User: The target is a phage tail assembly chaperone-like domain-containing protein from Pseudomonas: MLFSVSTECFYDPKIHEQIPDDAIEVTLEEFQQLSTERNAGKRIVYEGGKLLVMEREPVVLSQEEIEAKERVWRDSAIADAQWLRDRHRDELELGLTTTLTAERFTELLVYLQALRDWPQSASFPEIEERPVSLPWMLKQPL

The starting design is an 82-residue minibinder: SERAKWLQYAVEYLELILEAVDEGDFEKLYYLFGSMKDAGEMLPGKKPMIDAMRERVRPAIKKGDKAEMRRAANELMARINQ

Computed backbone of the complex, before any changes:
């Protein structure tokens, strides 16, 4: 089994035809340990003639990238909350007992409006300043 | 009562914080800090201890020190209903 620092991948010569030139032999024990650490998000580097496990540096994003990522989150949050709104309205139209109380449905609509307005907030894109959902919103199953 | 409701929400947010720590989901943890801040505004007598928990956990996130994050959240959970 081989490990390449440049690709951060393991290679088996019995399977892989193209193996990076920097690939280093690892024992089965090393493979198991290094694979576990890499899958946990750690970085593996070659130093002092051996492979070492290090903490990964935080990804540095531009302001534009941070804002784009936050818009993606906001759109996903709207989609999730919209499902709950659609269910409530369907239940009312069918004459069923609603899953959400009227109070919780009002809270949901307030949250949806806050999400729509989020990109215009002075606090955008600070994660800690996101529109806050109530605990019942965060615990909803699919 | 409104106070009792927000005490319950704060406990539920703390449970979610502990789950986020265990999962290593630090984006969700930062989001839940915003939720705890709002709970603190609804619970003025509890705001200082909520704020102290958030400020204790921030450097623990940078260090990846989950044990410290758990200690801070659990200490708040033990005190918040007192």
């Amino acid at each position: 089994m081989l490990f390449s620092v440049s690709t951060e991948c393991f290679y088996d010569p019995k399977i892989h035809e193209q193996i990076p030139d920097d690939a280093i032999e690892v024992t089965l024990e090393e493979f198991q340990q290094l694979s576990t650490e890499r899958n946990a998000g750690k970085r593996i580097v070659y130093e002092g003639g051996k492979l070492l496990v290090m903490e990964r540096e935080p990804v540095v994003l531009s302001q534009e990238e941070i804002e784009a990522k936050e818009r993606v989150w906001r759109d996903s949050a709207i989609a999730d909350a919209q499902w709950l709104r659609d269910r409530h309205r369907d239940e009312l139209e069918l004459g069923l007992t609603t899953t959400l109380t009227a109070e919780r449905f009002t809270e949901l609509l307030v949250y949806l409006q806050a999400l729509r307005d989020w990109p215009q907030s002075a606090s955008f894109p600070e994660i800690e300043e996101r529109p806050v959902s109530l605990p019942w919103m965060l615990k909803q199953p699919l | 009562s409104e106070r009792a409701k927000w005490l319950q929400y704060a406990v539920e947010y703390l449970e979610l914080i502990l789950e986020a720590v265990d999962e290593g989901d630090f984006e969700k943890l930062y989001y839940l800090f915003g939720s705890m801040k709002d709970a603190g505004e609804m619970l003025p007598g509890k705001k200082p201890m909520i704020d102290a928990m958030r400020e204790r956990v921030r450097p623990a996130i940078k260090k990846g020190d989950k044990a410290e994050m758990r200690r801070a959240a659990n200490e708040l959970m033990a005190r918040i209903n007192q």

Where do they meet?

Advisor: Mainly along target residues I127 to K139, a loop with helical flanks. Binder helix 1 lies against S133 to K139 and also reaches target E103. Helix 2 covers target I127 to S133 and W73, while helix 3 offers arginines to target E128. All structures and binding changes here are computed, with no measurement to confirm them.

User: What does L16I do?

Advisor: Binder L16, on helix 1, rests against target L138 and K139. The variant ranks lower than the start. It has no reliable bound model, so contacts cannot explain why.

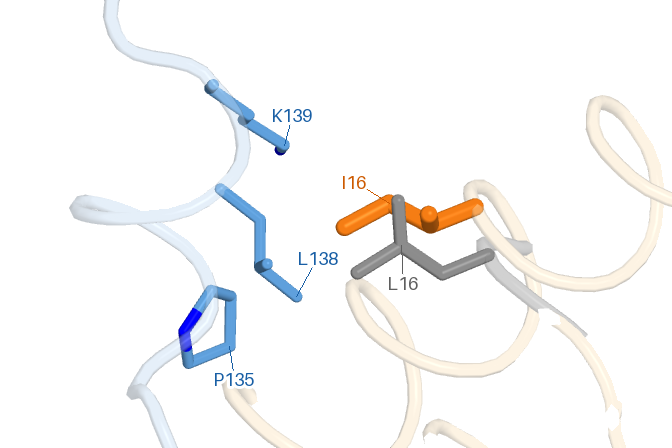
L16I is shown with the old side chain gray, the new one orange, and target P135, L138 and K139 blue. Only one of the repeated predictions is pictured each time, with dashes for its possible hydrogen bonds; the text counts only contacts that most of the models share.

User: And Y31L?

Advisor: Binder Y31, on helix 2, touches target W73 and R130, and hydrogen-bonds to S133 and the backbone of P131 and S133. Predicted binding is far weaker with leucine. Its placement is uncertain, but a leucine side chain cannot supply those hydrogen bonds.

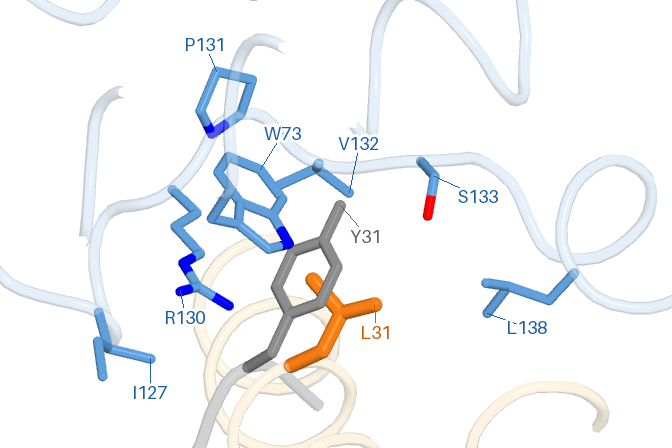
Y31L is shown with target W73, R130, P131 and S133.

User: What about E27Y?

Advisor: Binder E27, on helix 2, lies against target I127 and forms a salt bridge with R130. Tyrosine is predicted to diminish binding sharply. No dependable arrangement emerges, though losing the charge pair is a plausible cause.

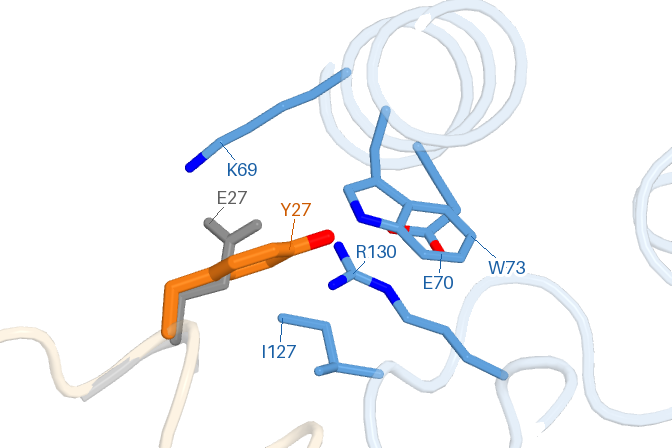
E27Y is overlaid on the earlier design's pose, near target W73, I127 and R130.

User: How does F33H fare?

Advisor: Binder F33, on helix 2, only grazes target E128. The modelled interaction gets weaker, and the complex is too uncertain to show why.

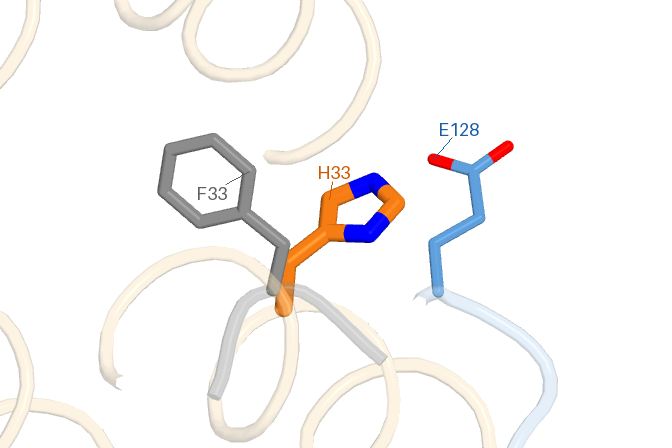
F33H appears beside target E128.

User: And D38V?

Advisor: Binder D38, on helix 2, sits against target V132. This variant ranks far higher and becomes the current lead. Valine keeps the same contact, probably suiting that hydrophobic neighbour better than a carboxylate, which is costly to shield from water.

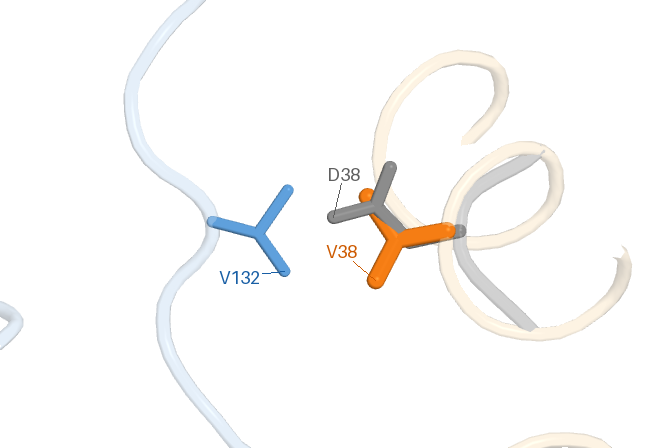
D38V appears beside target V132.

User: What happens with G34K?

Advisor: Binder G34, on helix 2, lightly brushes target E128 and V132. Predicted binding is much weaker than for the current lead. Lysine presses against E128, and despite gains elsewhere, binder E27 loses target I127 and R130, and binder Y31 loses W73. The added bulk may displace the helix.

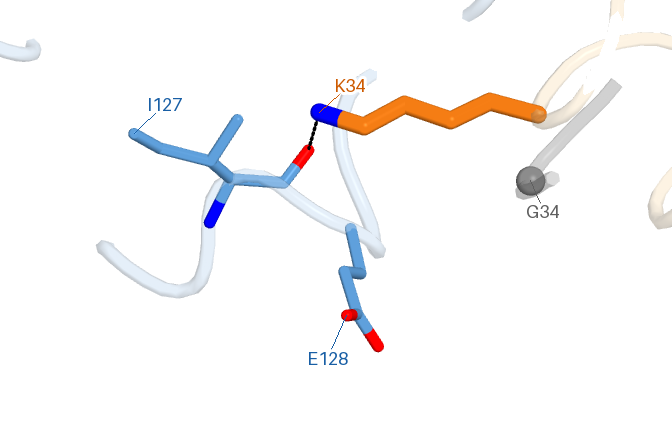
G34K is shown with target I127 and E128.

User: And L16F?

Advisor: In the current lead, binder L16 hardly reaches target L138. Phenylalanine is predicted to strengthen binding and is carried forward with D38V. Its ring meets target P135, L138 and K139, and binder Y13 now touches L138 too. The larger side chain seems to fill space that leucine leaves open.

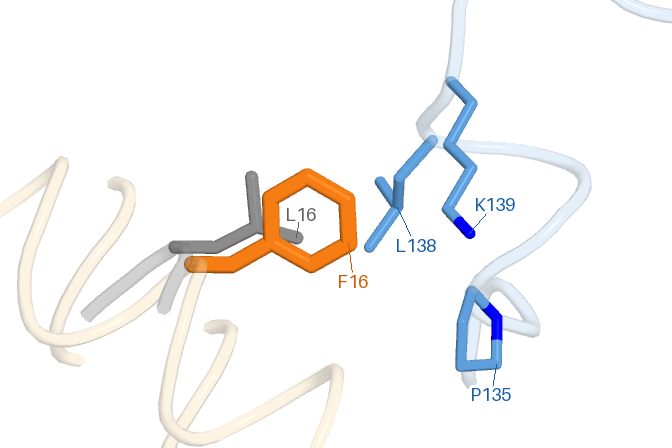
L16F is shown with target P135, L138 and K139.

User: What does Y13W change?

Advisor: Binder Y13, on helix 1, hydrogen-bonds to the target S133 backbone and contacts P135 and L138. The variant ranks about the same, so tyrosine stays. Tryptophan retains the hydrogen bond and lies against V132, L134 and P135, apparently an even trade.

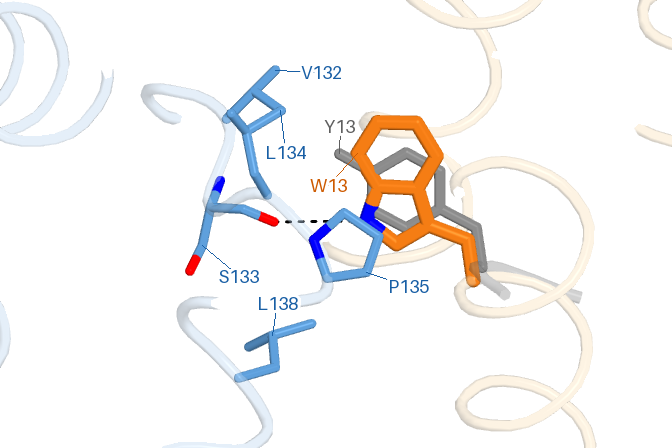
Y13W appears with target V132 to P135 and L138.

User: How about G34H?

Advisor: Binder G34 still just skims target E128 and V132. With histidine, the modelled interaction gets far weaker. The ring contacts E128, E129 and V132 and hydrogen-bonds to the E128 backbone, but binder Y31 loses target W73 and binder R54 loses its salt bridge. Crowding probably outweighs the new contacts.

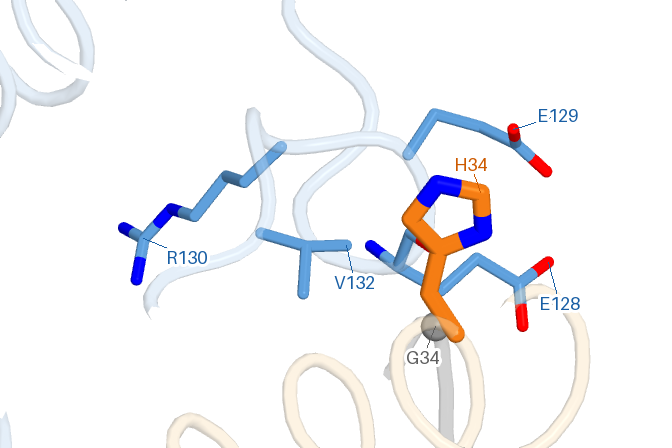
G34H is shown with target E128, E129, R130 and V132.

User: And R54L?

Advisor: Binder R54, on helix 3, forms a salt bridge with target E128. Predicted binding is essentially unchanged, and arginine stays. Leucine makes no lasting target contact, but binder K37 switches from target E129 to E128, which may compensate.

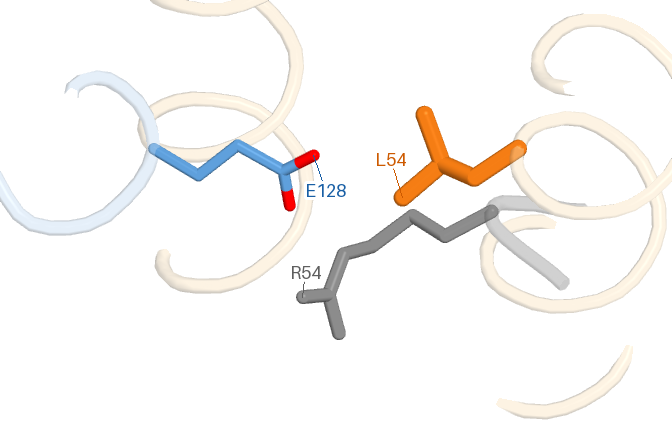
R54L appears beside target E128.

User: What about G34N?

Advisor: This mutation replaces the binder glycine that faintly touches target E128 and V132. It ranks far lower. Asparagine hydrogen-bonds to the target backbone at E128 and R130, yet binder E27 loses target I127 and binder Y31 loses R130. As with lysine and histidine, there seems to be too little room.

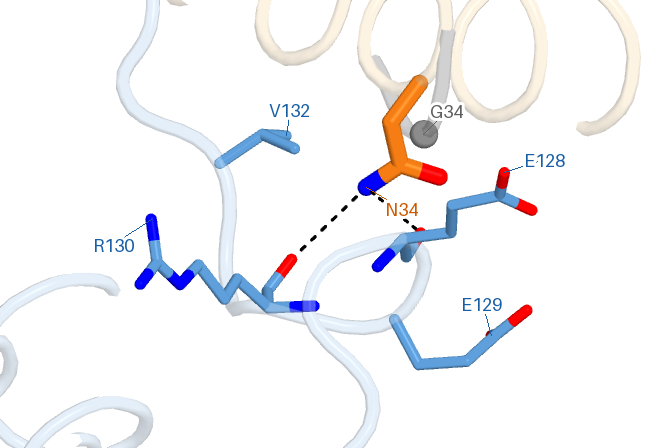
G34N is shown with target E128, E129, R130 and V132.

User: And Y30E?

Advisor: Binder Y30, on helix 2, leans on target E128. The modelled interaction holds about level, so the current lead keeps tyrosine. Glutamate touches target I127 and E128, suggesting that an aromatic ring is dispensable here.

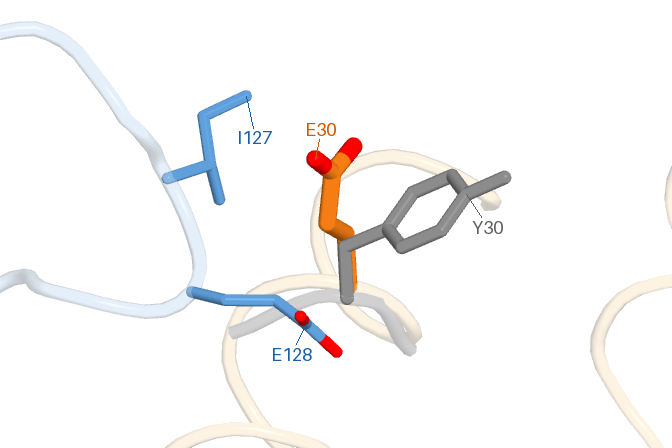
Y30E appears with target I127 and E128.

User: How does Y9M do?

Advisor: Binder Y9, on helix 1, covers target L134 and P135. Methionine is predicted to weaken binding. It keeps only P135, and binder W6 also loses L134, so the ring may help seat this part of the helix.

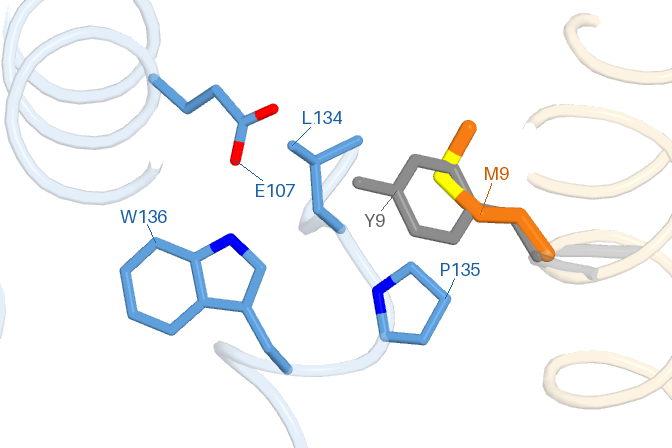
Y9M is shown with target E107, L134, P135 and W136.

User: And K5R?

Advisor: Binder K5, on helix 1, forms salt bridges with target E103 and E107. The variant ranks much lower. Arginine keeps those bridges, and although binder Y13 loses target L138, the contacts do not explain so large a drop.

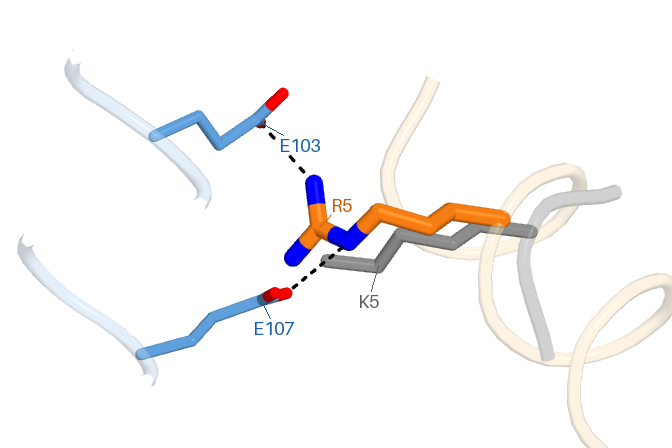
K5R appears with target E103 and E107.

User: What does F33L do?

Advisor: Binder F33 now rests against target E128. Leucine is predicted to boost binding and joins D38V+L16F in the current lead. It also touches E128, while binder Y30 loses that contact. Leucine may fit more comfortably, but the contacts offer no clear reason.

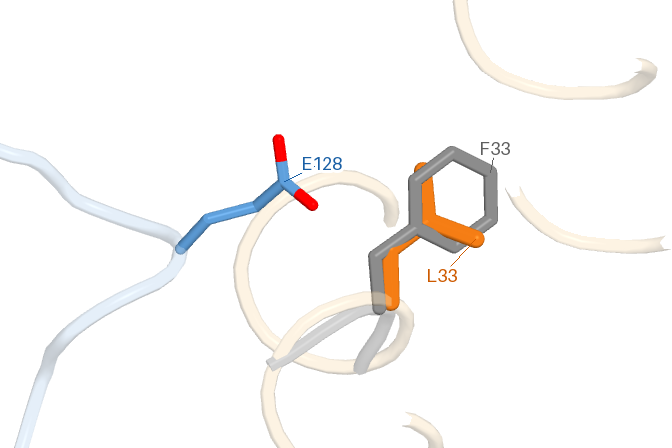
F33L appears beside target E128.

User: And E12Y?

Advisor: Binder E12, on helix 1, contacts target P135 and forms a salt bridge with K139. Predicted binding is weaker with tyrosine. It touches the same residues without the charge pairing, and binder Y31 loses a hydrogen bond to target S133. Those losses likely outweigh a new bridge from binder E15 to K139.

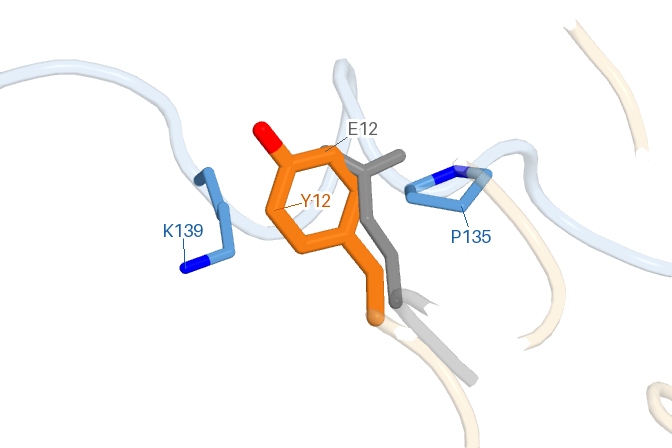
E12Y is shown with target P135 and K139.

User: How about K62A?

Advisor: Binder K62, on helix 3, has no persistent contact with the target. The ranking hardly moves, and lysine stays. Alanine makes none either, consistent with a position outside the interface.

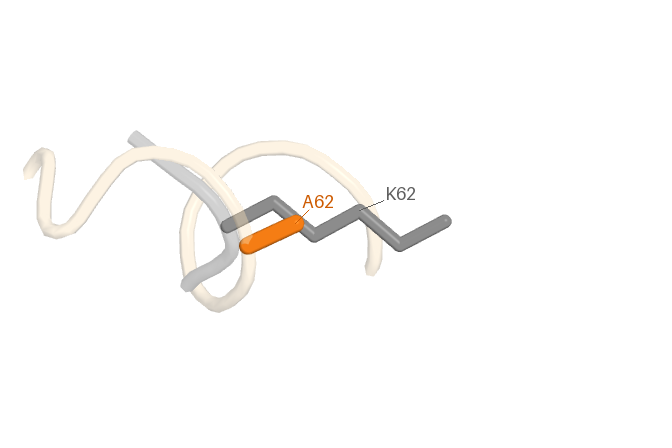
K62A is shown with no target residue near enough to draw.

User: And K5F?

Advisor: Binder K5 still pairs with target E103 and E107. Phenylalanine is predicted to weaken binding greatly. There is no trustworthy bound model, but an uncharged ring presumably suits this acidic patch poorly.

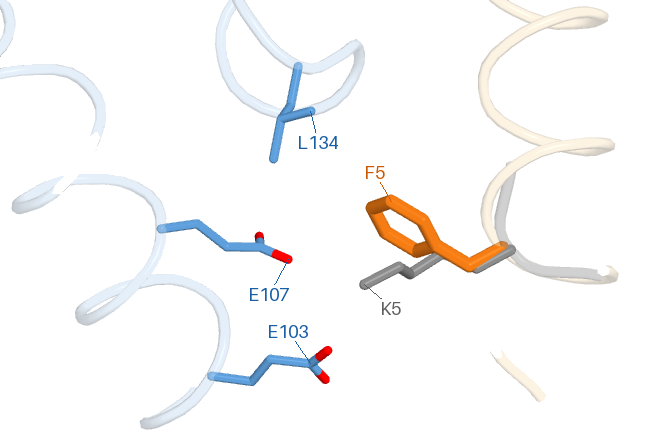
K5F is overlaid on the earlier design's pose, near target E103, E107 and L134.

User: What happens with Y9L?

Advisor: Binder Y9 lies across target L134 and P135. With leucine, the modelled interaction gets weaker. Like methionine, it retains only P135, and binder W6 loses L134, again suggesting that the broad ring matters.

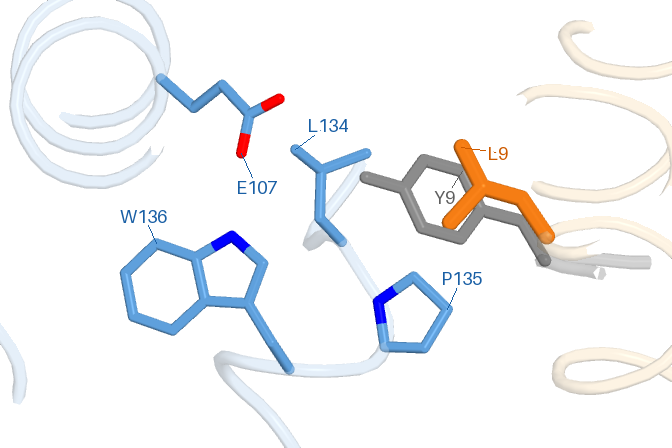
Y9L is shown with target E107, L134, P135 and W136.

User: Which design ranks highest overall?

Advisor: L16F+F33L+D38V, which ranks far higher than the start and has a confidently predicted interface. Its sequence is: SERAKWLQYAVEYLEFILEAVDEGDFEKLYYLLGSMKVAGEMLPGKKPMIDAMRERVRPAIKKGDKAEMRRAANELMARINQ

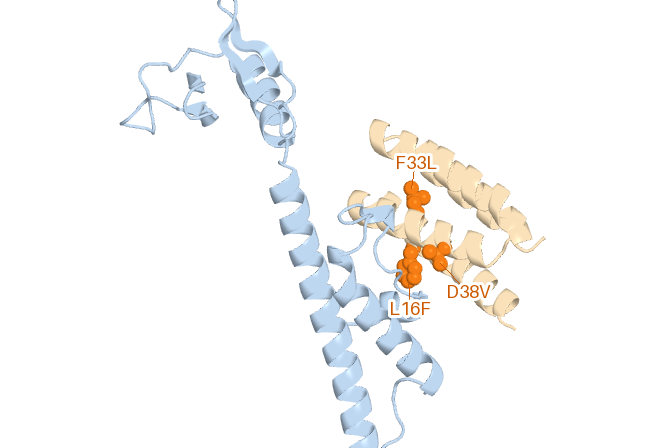
The whole final complex shows the target in pale blue and the binder in pale orange, with the L16F, F33L and D38V side chains as orange spheres.

User: What does this target want from a binder?

Advisor: The predictions favor hydrophobic contact along the target loop and the helix after it: binder V38 against target V132, an aromatic F16 against target P135, L138 and K139, and Y9 over target L134 and P135. Binder position 13 accepts tyrosine or tryptophan, either hydrogen-bonding to the target S133 backbone, and position 33 does best with leucine among the residues tried.

They also favor keeping binder Y31 for its hydrogen bonds to the loop, along with matched charges: binder K5 with target E103 and E107, binder E27 with target R130, and binder E12 with target K139. Binder positions 30, 54 and 62 tolerate the mutations tried.

On the binder, the predictions argue against uncharged rings at 5, 12 or 27, aliphatic replacements for Y9 or Y31, and even the conservative K5R and L16I. They strongly favor glycine at 34, where every larger residue tried adds contacts of its own but disrupts those of its neighbours.